The starting design was a 70-residue minibinder modelled against the C2 domain of bovine synaptotagmin-like protein 2.

Target sequence: VKGSIQFAIDYVDSLKELHVFVAQCKDLAAADIKKQRSDPYVKTYLLPDKGKMGKKKTLVVKKTLNPVYNEILRYKINKQILKTQKLNLSVWHRDTFKRNSFLGEVELDLETWDWDNKQNKQLKWY

Starting binder: QDSRDREPGRMIDQILRPRGDRTLYLNLTRRGDRVTIAIVVFDPDGLRFEKVSVPAADAAAVARRIEAAN

Backbone model:
């Protein structure tokens, strides 16, 4: 898939929450080929979704291939359970009248994630 | 049209400043006469996130004050 996404993750022990800060995307594929643009949003899941926490998503930013979100998505979850999970971020074009179009995804294996490494809390492009 | 949809603002600046074992990130995005400044502090103890909206004319000065304070 085309494009990149910039995000950071952190687990806040006092709140028992995983925080996913979604900053922006760049160079996304165009779902509207004629106008060369998309109405993108980012969808996240913790997988497997046994707690039925469901999907979380950013707002849609209209008519861009380079959306800026600056949004935080939060999961209330025990850290021991989180360490068995994968975090999936996928980018979609929202279409009012047709099915939404997939634009790309990134998946992080939280089992092998080094939560003590300060660099892993930093904002990165993927 | 969904009322929660956003128009695509224009990113006018990003600032990433290491400060010892924490990092300050500022993102300035303009929509019309207003600039939204997203303020993220990556701290070993947790991620802190705020947004402020200011008139575009004030945005650079406000960003400098935030940077100096952090």
């Amino acid at each position: 898939v085309k494009g990149s996404i910039q995000f950071a993750i952190d687990y806040v022990d006092s709140l028992k929450e995983l925080h996913v800060f979604v900053a922006q995307c760049k160079d996304l594929a165009a779902a509207d080929i004629k106008k060369q643009r998309s109405d993108p949003y980012v969808k996240t899941y913790l997988l497997p979704d046994k707690g039925k926490m469901g999907k979380k998503k950013t707002l849609v930013v209209k008519k861009t291939l380079n959306p800026v979100y600056n949004e935080i998505l939060r999961y209330k979850i025990n850290k021991q359970i989180l360490k068995t999970q994968k975090l999936n971020l996928s980018v979609w074009h929202r279409d009012t009248f047709k099915r939404n179009s997939f634009l790309g995804e990134v998946e992080l294996d939280l089992e092998t994630w080094d939560w003590d490494n300060k660099q892993n809390k930093q904002l990165k492009w993927y | 049209q969904d009322s929660r949809d956003r128009e695509p603002g224009r990113m006018i600046d990003q600032i990433l400043r290491p400060r010892g074992d924490r990092t300050l990130y500022l993102n300035l995005t303009r929509r019309g006469d207003r600039v939204t400044i997203a303020i993220v502090v990556f701290d070993p103890d947790g991620l802190r996130f705020e947004k402020v909206s200011v008139p575009a004319a004030d945005a650079a000065a406000v960003a400098r004050r935030i940077e100096a304070a952090n």

The binder sat on two patches. In its N-terminal loop, R6 paired backbones with target V60 and K62 and formed a salt bridge with target E71. Its sheet laid Y25, V40 and F49 against target F21, while N27 and K51 hydrogen-bonded to target N70 and F42 rested on target A8, Q122 and L123.

Every structure here was predicted, and every binding outcome was inferred from those predictions rather than measured. Each trial altered the parent, meaning the best design so far. Residues belong to the binder unless marked as the target's.

## Trial 1

Q1→L + M11→S was a predicted loss for binding. Q1 had made no stable contact, and M11, on the first strand, had only grazed target Q24 and V68. The variant could not be placed reliably, and such faint contacts leave the loss unexplained.

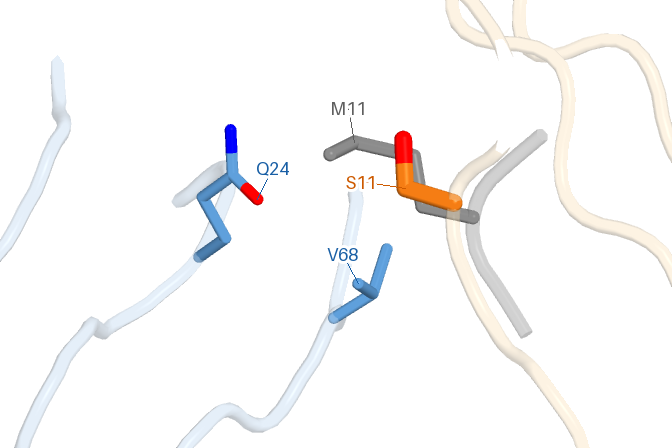
M11→S beside target Q24 and V68, with the old side chain gray, the new one orange and target residues blue. These views use one predicted model apiece and draw its polar contacts as dashes; some don't hold up in repeat predictions, and the text doesn't count them.

## Trial 2

Judged against the parent, the Q1→Y + E7→I + G46→Y variant's modelled hold was looser. Its pose was uncertain. Isoleucine could not keep loop residue E7's salt bridge to target K62, and tyrosine at 46 may have crowded the fourth strand near target D10.

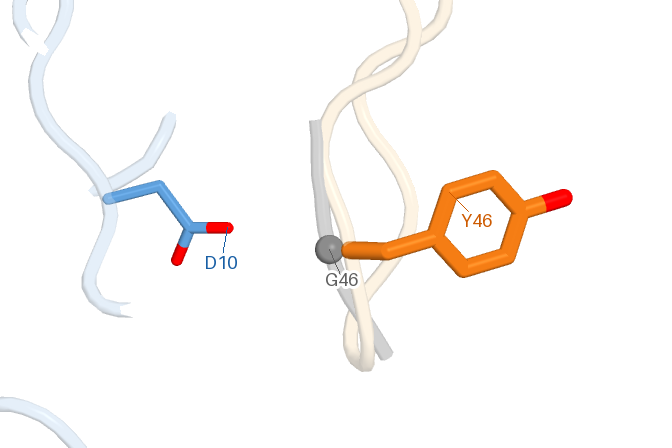
G46→Y near target D10, with the variant laid onto the parent's pose.

## Trial 3

Introduced into the parent, Q1→N + R6→E + F42→A produced a computed loss in binding. No dependable pose emerged. Reversing R6's charge probably set an acid against target E71, while alanine removed the ring that had covered target A8, Q122 and L123. Either could have been responsible.

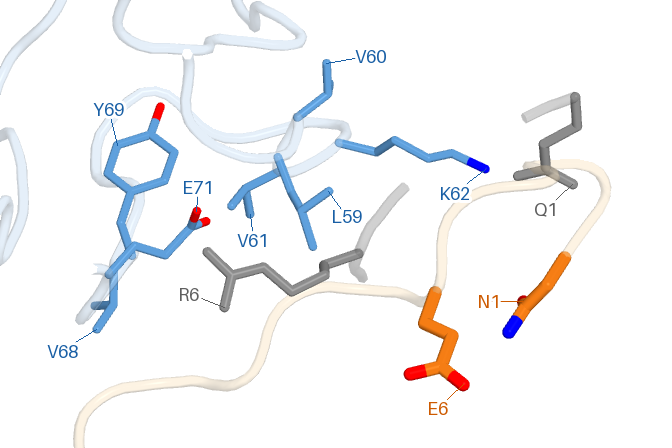
R6→E and Q1→N laid onto the parent's pose, with target V60, K62, Y69 and E71.

## Trial 4

Compared with the parent, the binder carrying E7→R + T29→V + F49→L showed a gain in predicted affinity. V29, on the second strand, settled against target V68, which threonine had only brushed, plausibly a better nonpolar match. L49 kept target I72 but left target F21, which F42 and L47 now met. Salt bridges from E7 to target K62 and from D21 to target K118 disappeared. All three substitutions were carried forward, their separate contributions unknown.

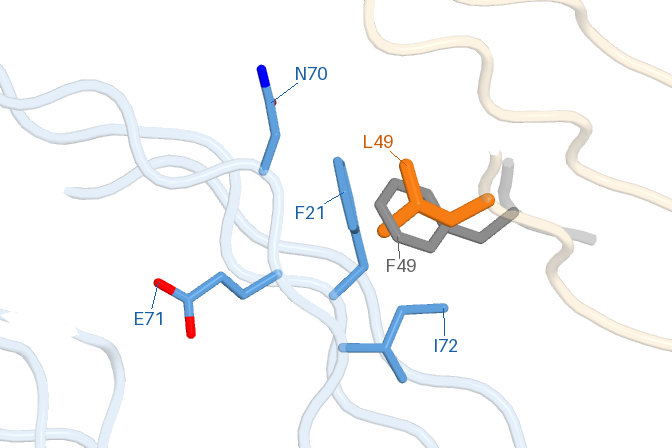
F49→L among target F21, N70, E71 and I72.

## Trial 5

R4→Y + V29→A + L47→M was a computed loss for binding. The variant's placement was unresolved. Alanine may have been too short to reach target V68, and flexible methionine may have fitted target F21 less well than leucine had.

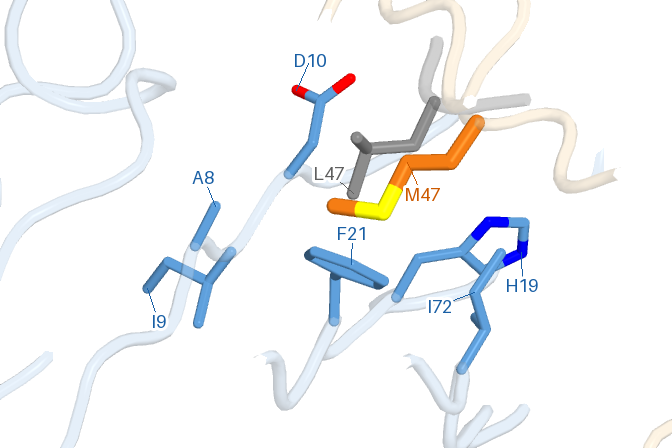
L47→M near target D10, H19, F21 and I72.

## Trial 6

Against the parent, the predicted hold of D5→Y + A38→H + V40→F was far looser. On the third strand, the small A38 and V40 had already reached target N70 and F21, so rings may have overfilled that space. Tyrosine also lacked the charge for D5's salt bridge to target R94. There was no trustworthy pose to confirm either reading.

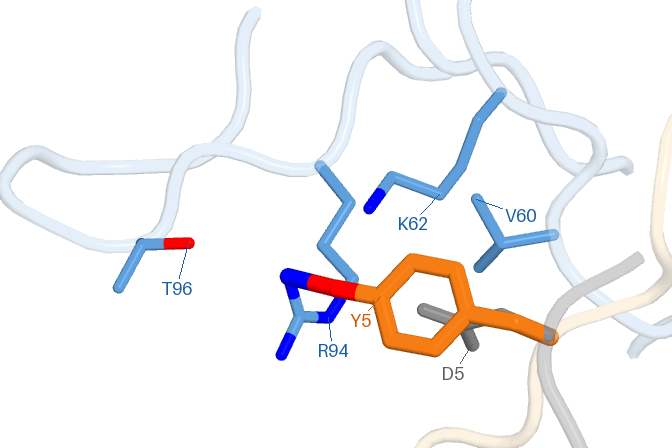
D5→Y near target V60, K62, R94 and T96.

## Trial 7

In the parent, D5→S + L49→H produced a loss in modelled binding. S5 still lay against target K62 but gave up the salt bridge to target R94. H49 retained target I72 alone, and nearby L47 came off target F21. A polar ring may have suited this greasy patch poorly.

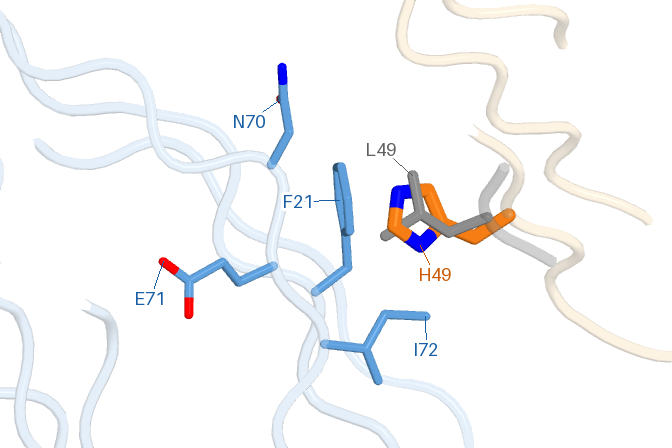
L49→H beside target F21, N70, E71 and I72.

## Trial 8

Relative to the parent, the binder with R7→N + L47→A lost predicted affinity. A47 met target I72 instead of target F21, and K51 lost its contacts with target N70, suggesting that the fourth strand had loosened. In the loop, both R6 and position 7 lost touch with target V61.

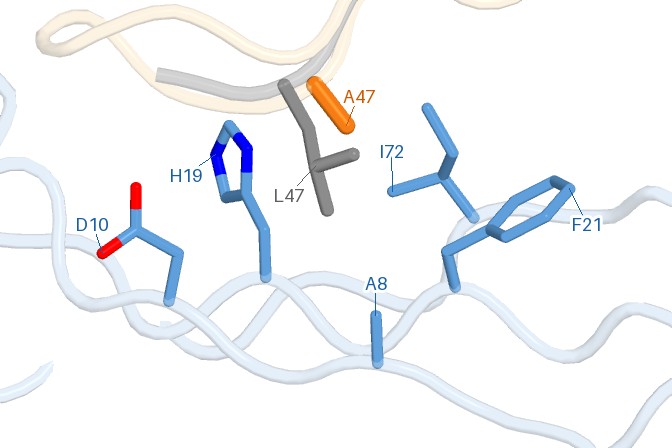
L47→A near target D10, F21 and I72.

## Trial 9

D5→E + P18→T + Y25→N was a large predicted gain for binding. The longer E5 formed its salt bridge with target K62 rather than target R94, and R4 gained a backbone hydrogen bond to target V60. N25 left target F21 and only skimmed target L123, while T18 brushed target Q122.

Elsewhere, Q14 gained a hydrogen bond to target Q6, and F42 exchanged target F21 for target K121. Removing the bulky tyrosine may have let the sheet reseat, although no substitution was tested alone. This variant became the parent.

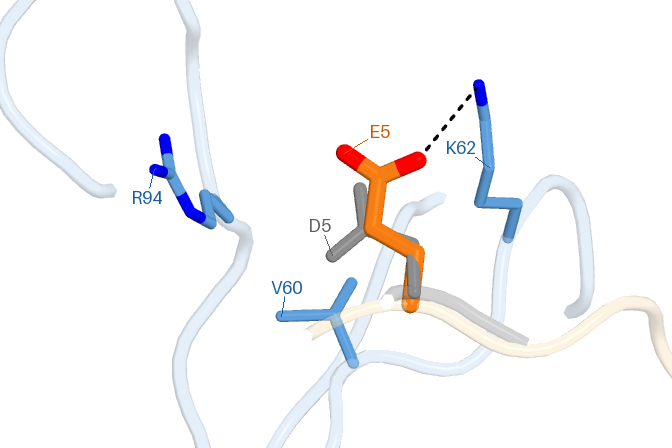
D5→E beside target V60, K62 and R94.

## Trial 10

Judged against that parent, the L16→E + V40→I variant's computed hold was firmer. I40 lay against target F21 as valine had, and its extra carbon may have filled the space better. E16 made only glancing contact with target Q122, so the contacts did not settle which mattered. Both were carried forward.

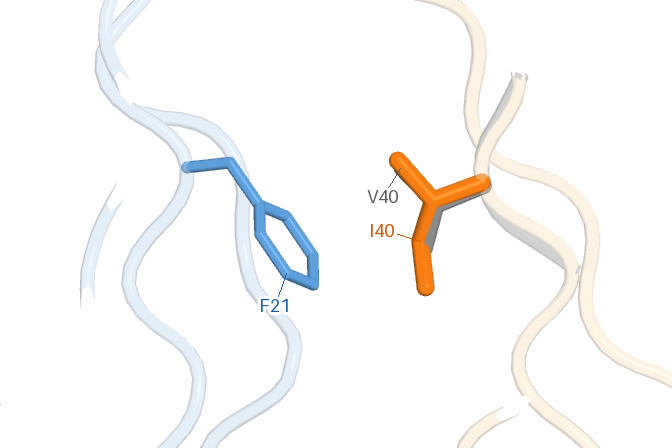
V40→I against target F21.

## Trial 11

Introduced into the parent, P8→G + Q14→E + N25→Y produced a predicted loss in binding. On the first strand, Q14 had been hydrogen-bonding to target Q6 and Q24. E14 kept only the latter, perhaps because a carboxylate cannot donate a hydrogen bond. G8 traded proline's contact with target T64 for a backbone bond to target K62. Y25 still met target L123, but M11 came off target Q24 and F42 off target K121.

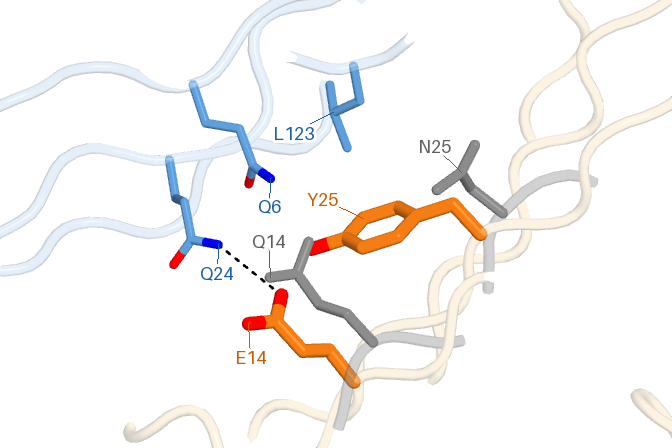
Q14→E and N25→Y with target Q6, Q24 and L123.

## Trial 12

Compared with the parent, the binder carrying Q14→S + N25→S showed a large loss of computed affinity. S14 made neither hydrogen bond to target Q6 and Q24, and S25 scarcely reached target L123. Serine, though polar, was probably too short to span these gaps.

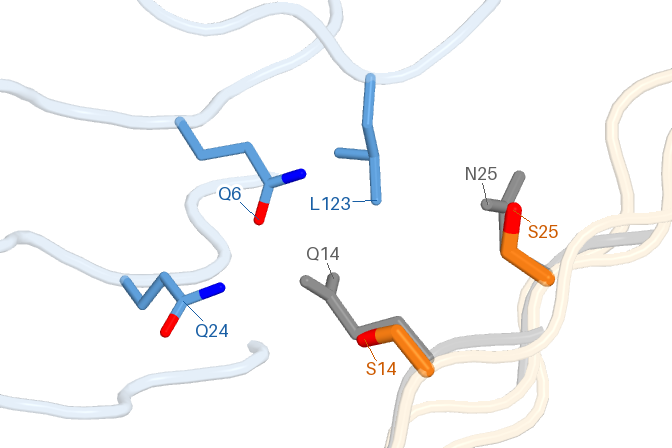
Q14→S and N25→S with target Q6, Q24 and L123.

## Trial 13

R4→Q + N27→E + P44→A was a large loss for modelled binding. The complex could not be predicted with confidence. N27 had hydrogen-bonded to target N70 from the second strand, where a longer, charged side chain may have fitted badly. The two loop substitutions, near target L59 and K121, could also have contributed.

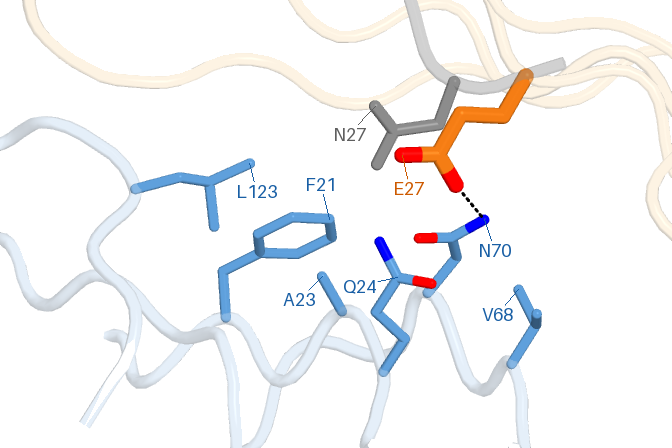
N27→E among target F21, Q24, V68 and N70.

## Trial 14

Beside the parent, the S3→R + Q14→N + I40→V variant had a far looser predicted hold. N14 kept the amide but lost both hydrogen bonds to the target, suggesting that reach mattered. V40 still met target F21, with less bulk. A light touch from R3 on target R94 and a T23 hydrogen bond to target Q122 did not compensate.

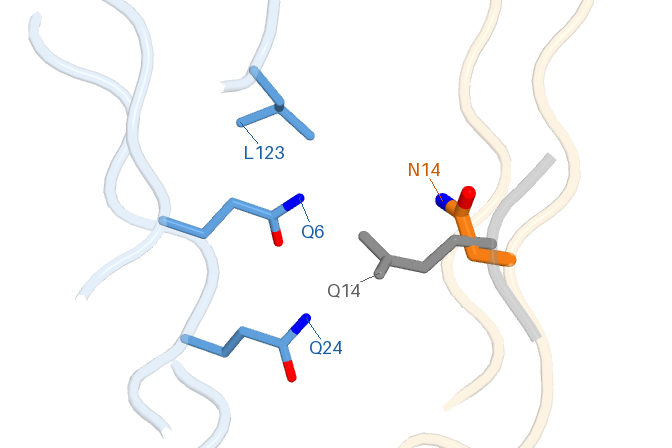
Q14→N near target Q6, Q24 and L123.

## Trial 15

In the parent, R4→T + E5→D + D43→E produced essentially no net change in computed binding. T4 lost the backbone bond to target V60, while D5 moved its salt bridge from target K62 to target R94, joined there by D2. E43 stayed peripheral. The loop apparently had two comparable arrangements, and the parent was kept.

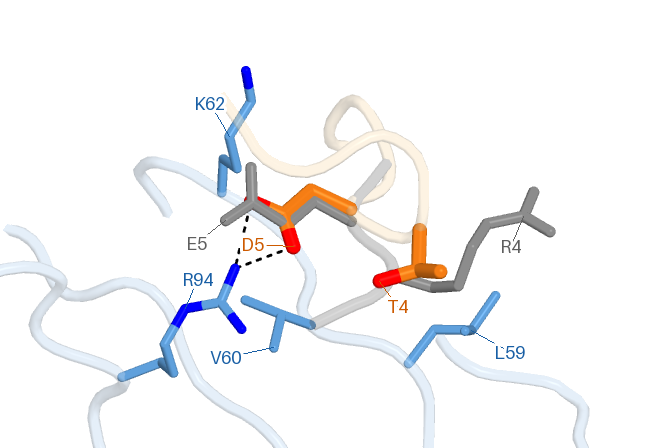
E5→D and R4→T with target L59, V60, K62 and R94.

## Trial 16

Relative to the parent, the binder with D43→G + L47→I + L49→S showed a large drop in predicted affinity. I47 touched a wider patch, including target A8, I9 and H19, but lost target I72 and the backbone hydrogen bond to target D10. S49 no longer covered target F21. Broader contact seemingly could not replace the two leucines' fit, though glycine may also have destabilized the third strand.

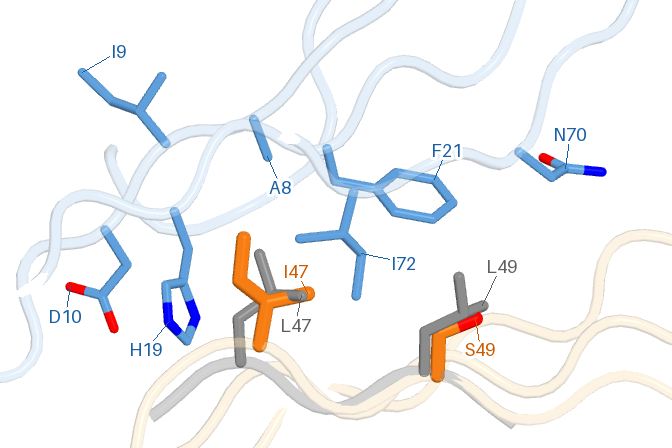
L47→I and L49→S with target D10, H19, F21 and I72.

## Trial 17

Q14→Y + R31→V was a large computed loss for binding. Y14 gave up the hydrogen bonds to target Q6 and Q24 and merely grazed target L123. V31 lost only a faint contact with target V68, making position 14 the likelier cause.

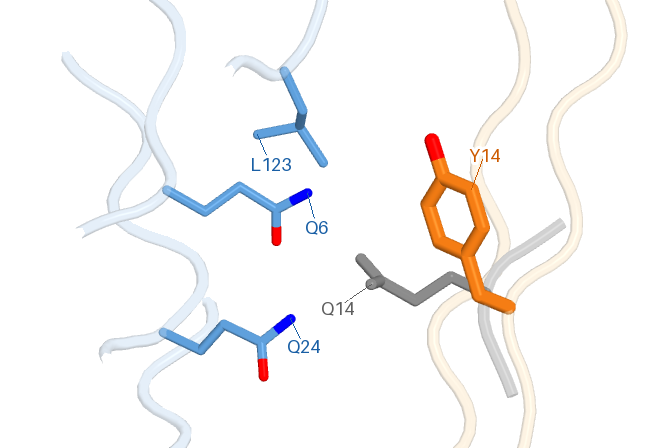
Q14→Y near target Q6, Q24 and L123.

## Trial 18

Judged against the parent, the R4→N + P8→L + E16→Q variant's modelled hold was far looser. No reliable pose was found. R4 had lain against target L59 and P8 against target T64, and losing proline's rigidity may have disordered that loop. Q16 also removed a charge near target Q122.

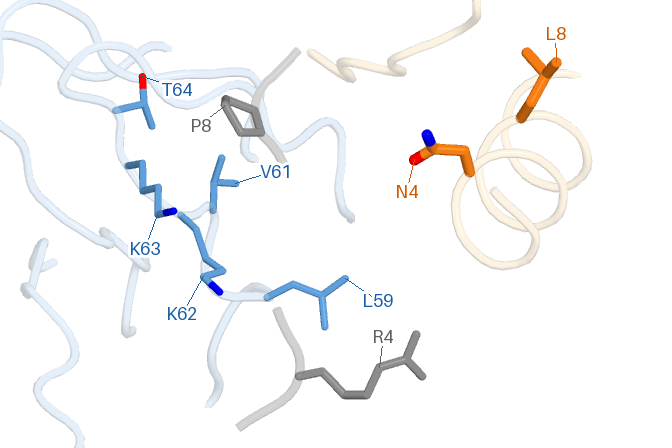
P8→L and R4→N laid onto the parent's pose, with target L59, K62 and T64.

## The resulting design

The best design came from trial 10 and was predicted to bind far better than the start. It carried D5→E + E7→R + L16→E + P18→T + Y25→N + T29→V + V40→I + F49→L.

Final binder: QDSRERRPGRMIDQIERTRGDRTLNLNLVRRGDRVTIAIIVFDPDGLRLEKVSVPAADAAAVARRIEAAN

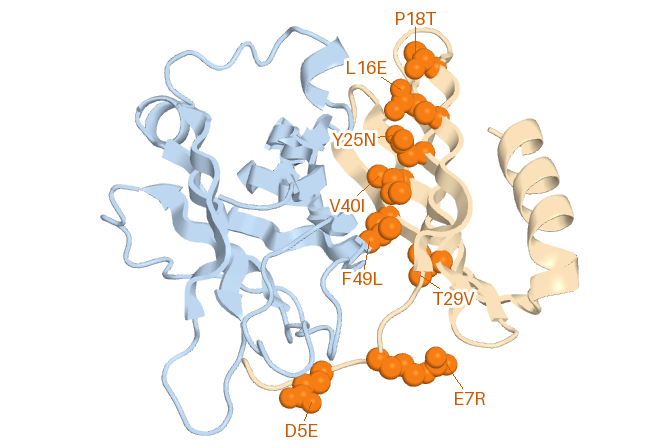
The whole final complex, with the target pale blue, the binder pale orange and side chains that differ from the start as orange spheres.

Because substitutions came in groups, preferences at single positions remain inferences. The predictions favored medium-sized aliphatic side chains on the target's nonpolar surface: I40 on target F21, L47 and L49 across target F21 and I72, and V29 on target V68, with aromatic F42 over target A8. Around these they favored amides of suitable length, especially Q14 reaching target Q6 and Q24, along with N27 at target N70 and compact N25 at target L123. In the loop, they favored R6 facing target E71, P8 on target T64, and an acid at position 5 for target K62 or R94.

The predictions disfavored designs that replaced Q14, put rings at 38 and 40, introduced acids at 6 or 27, removed P8, or exchanged the leucines at 47 and 49 for smaller, polar or differently shaped residues.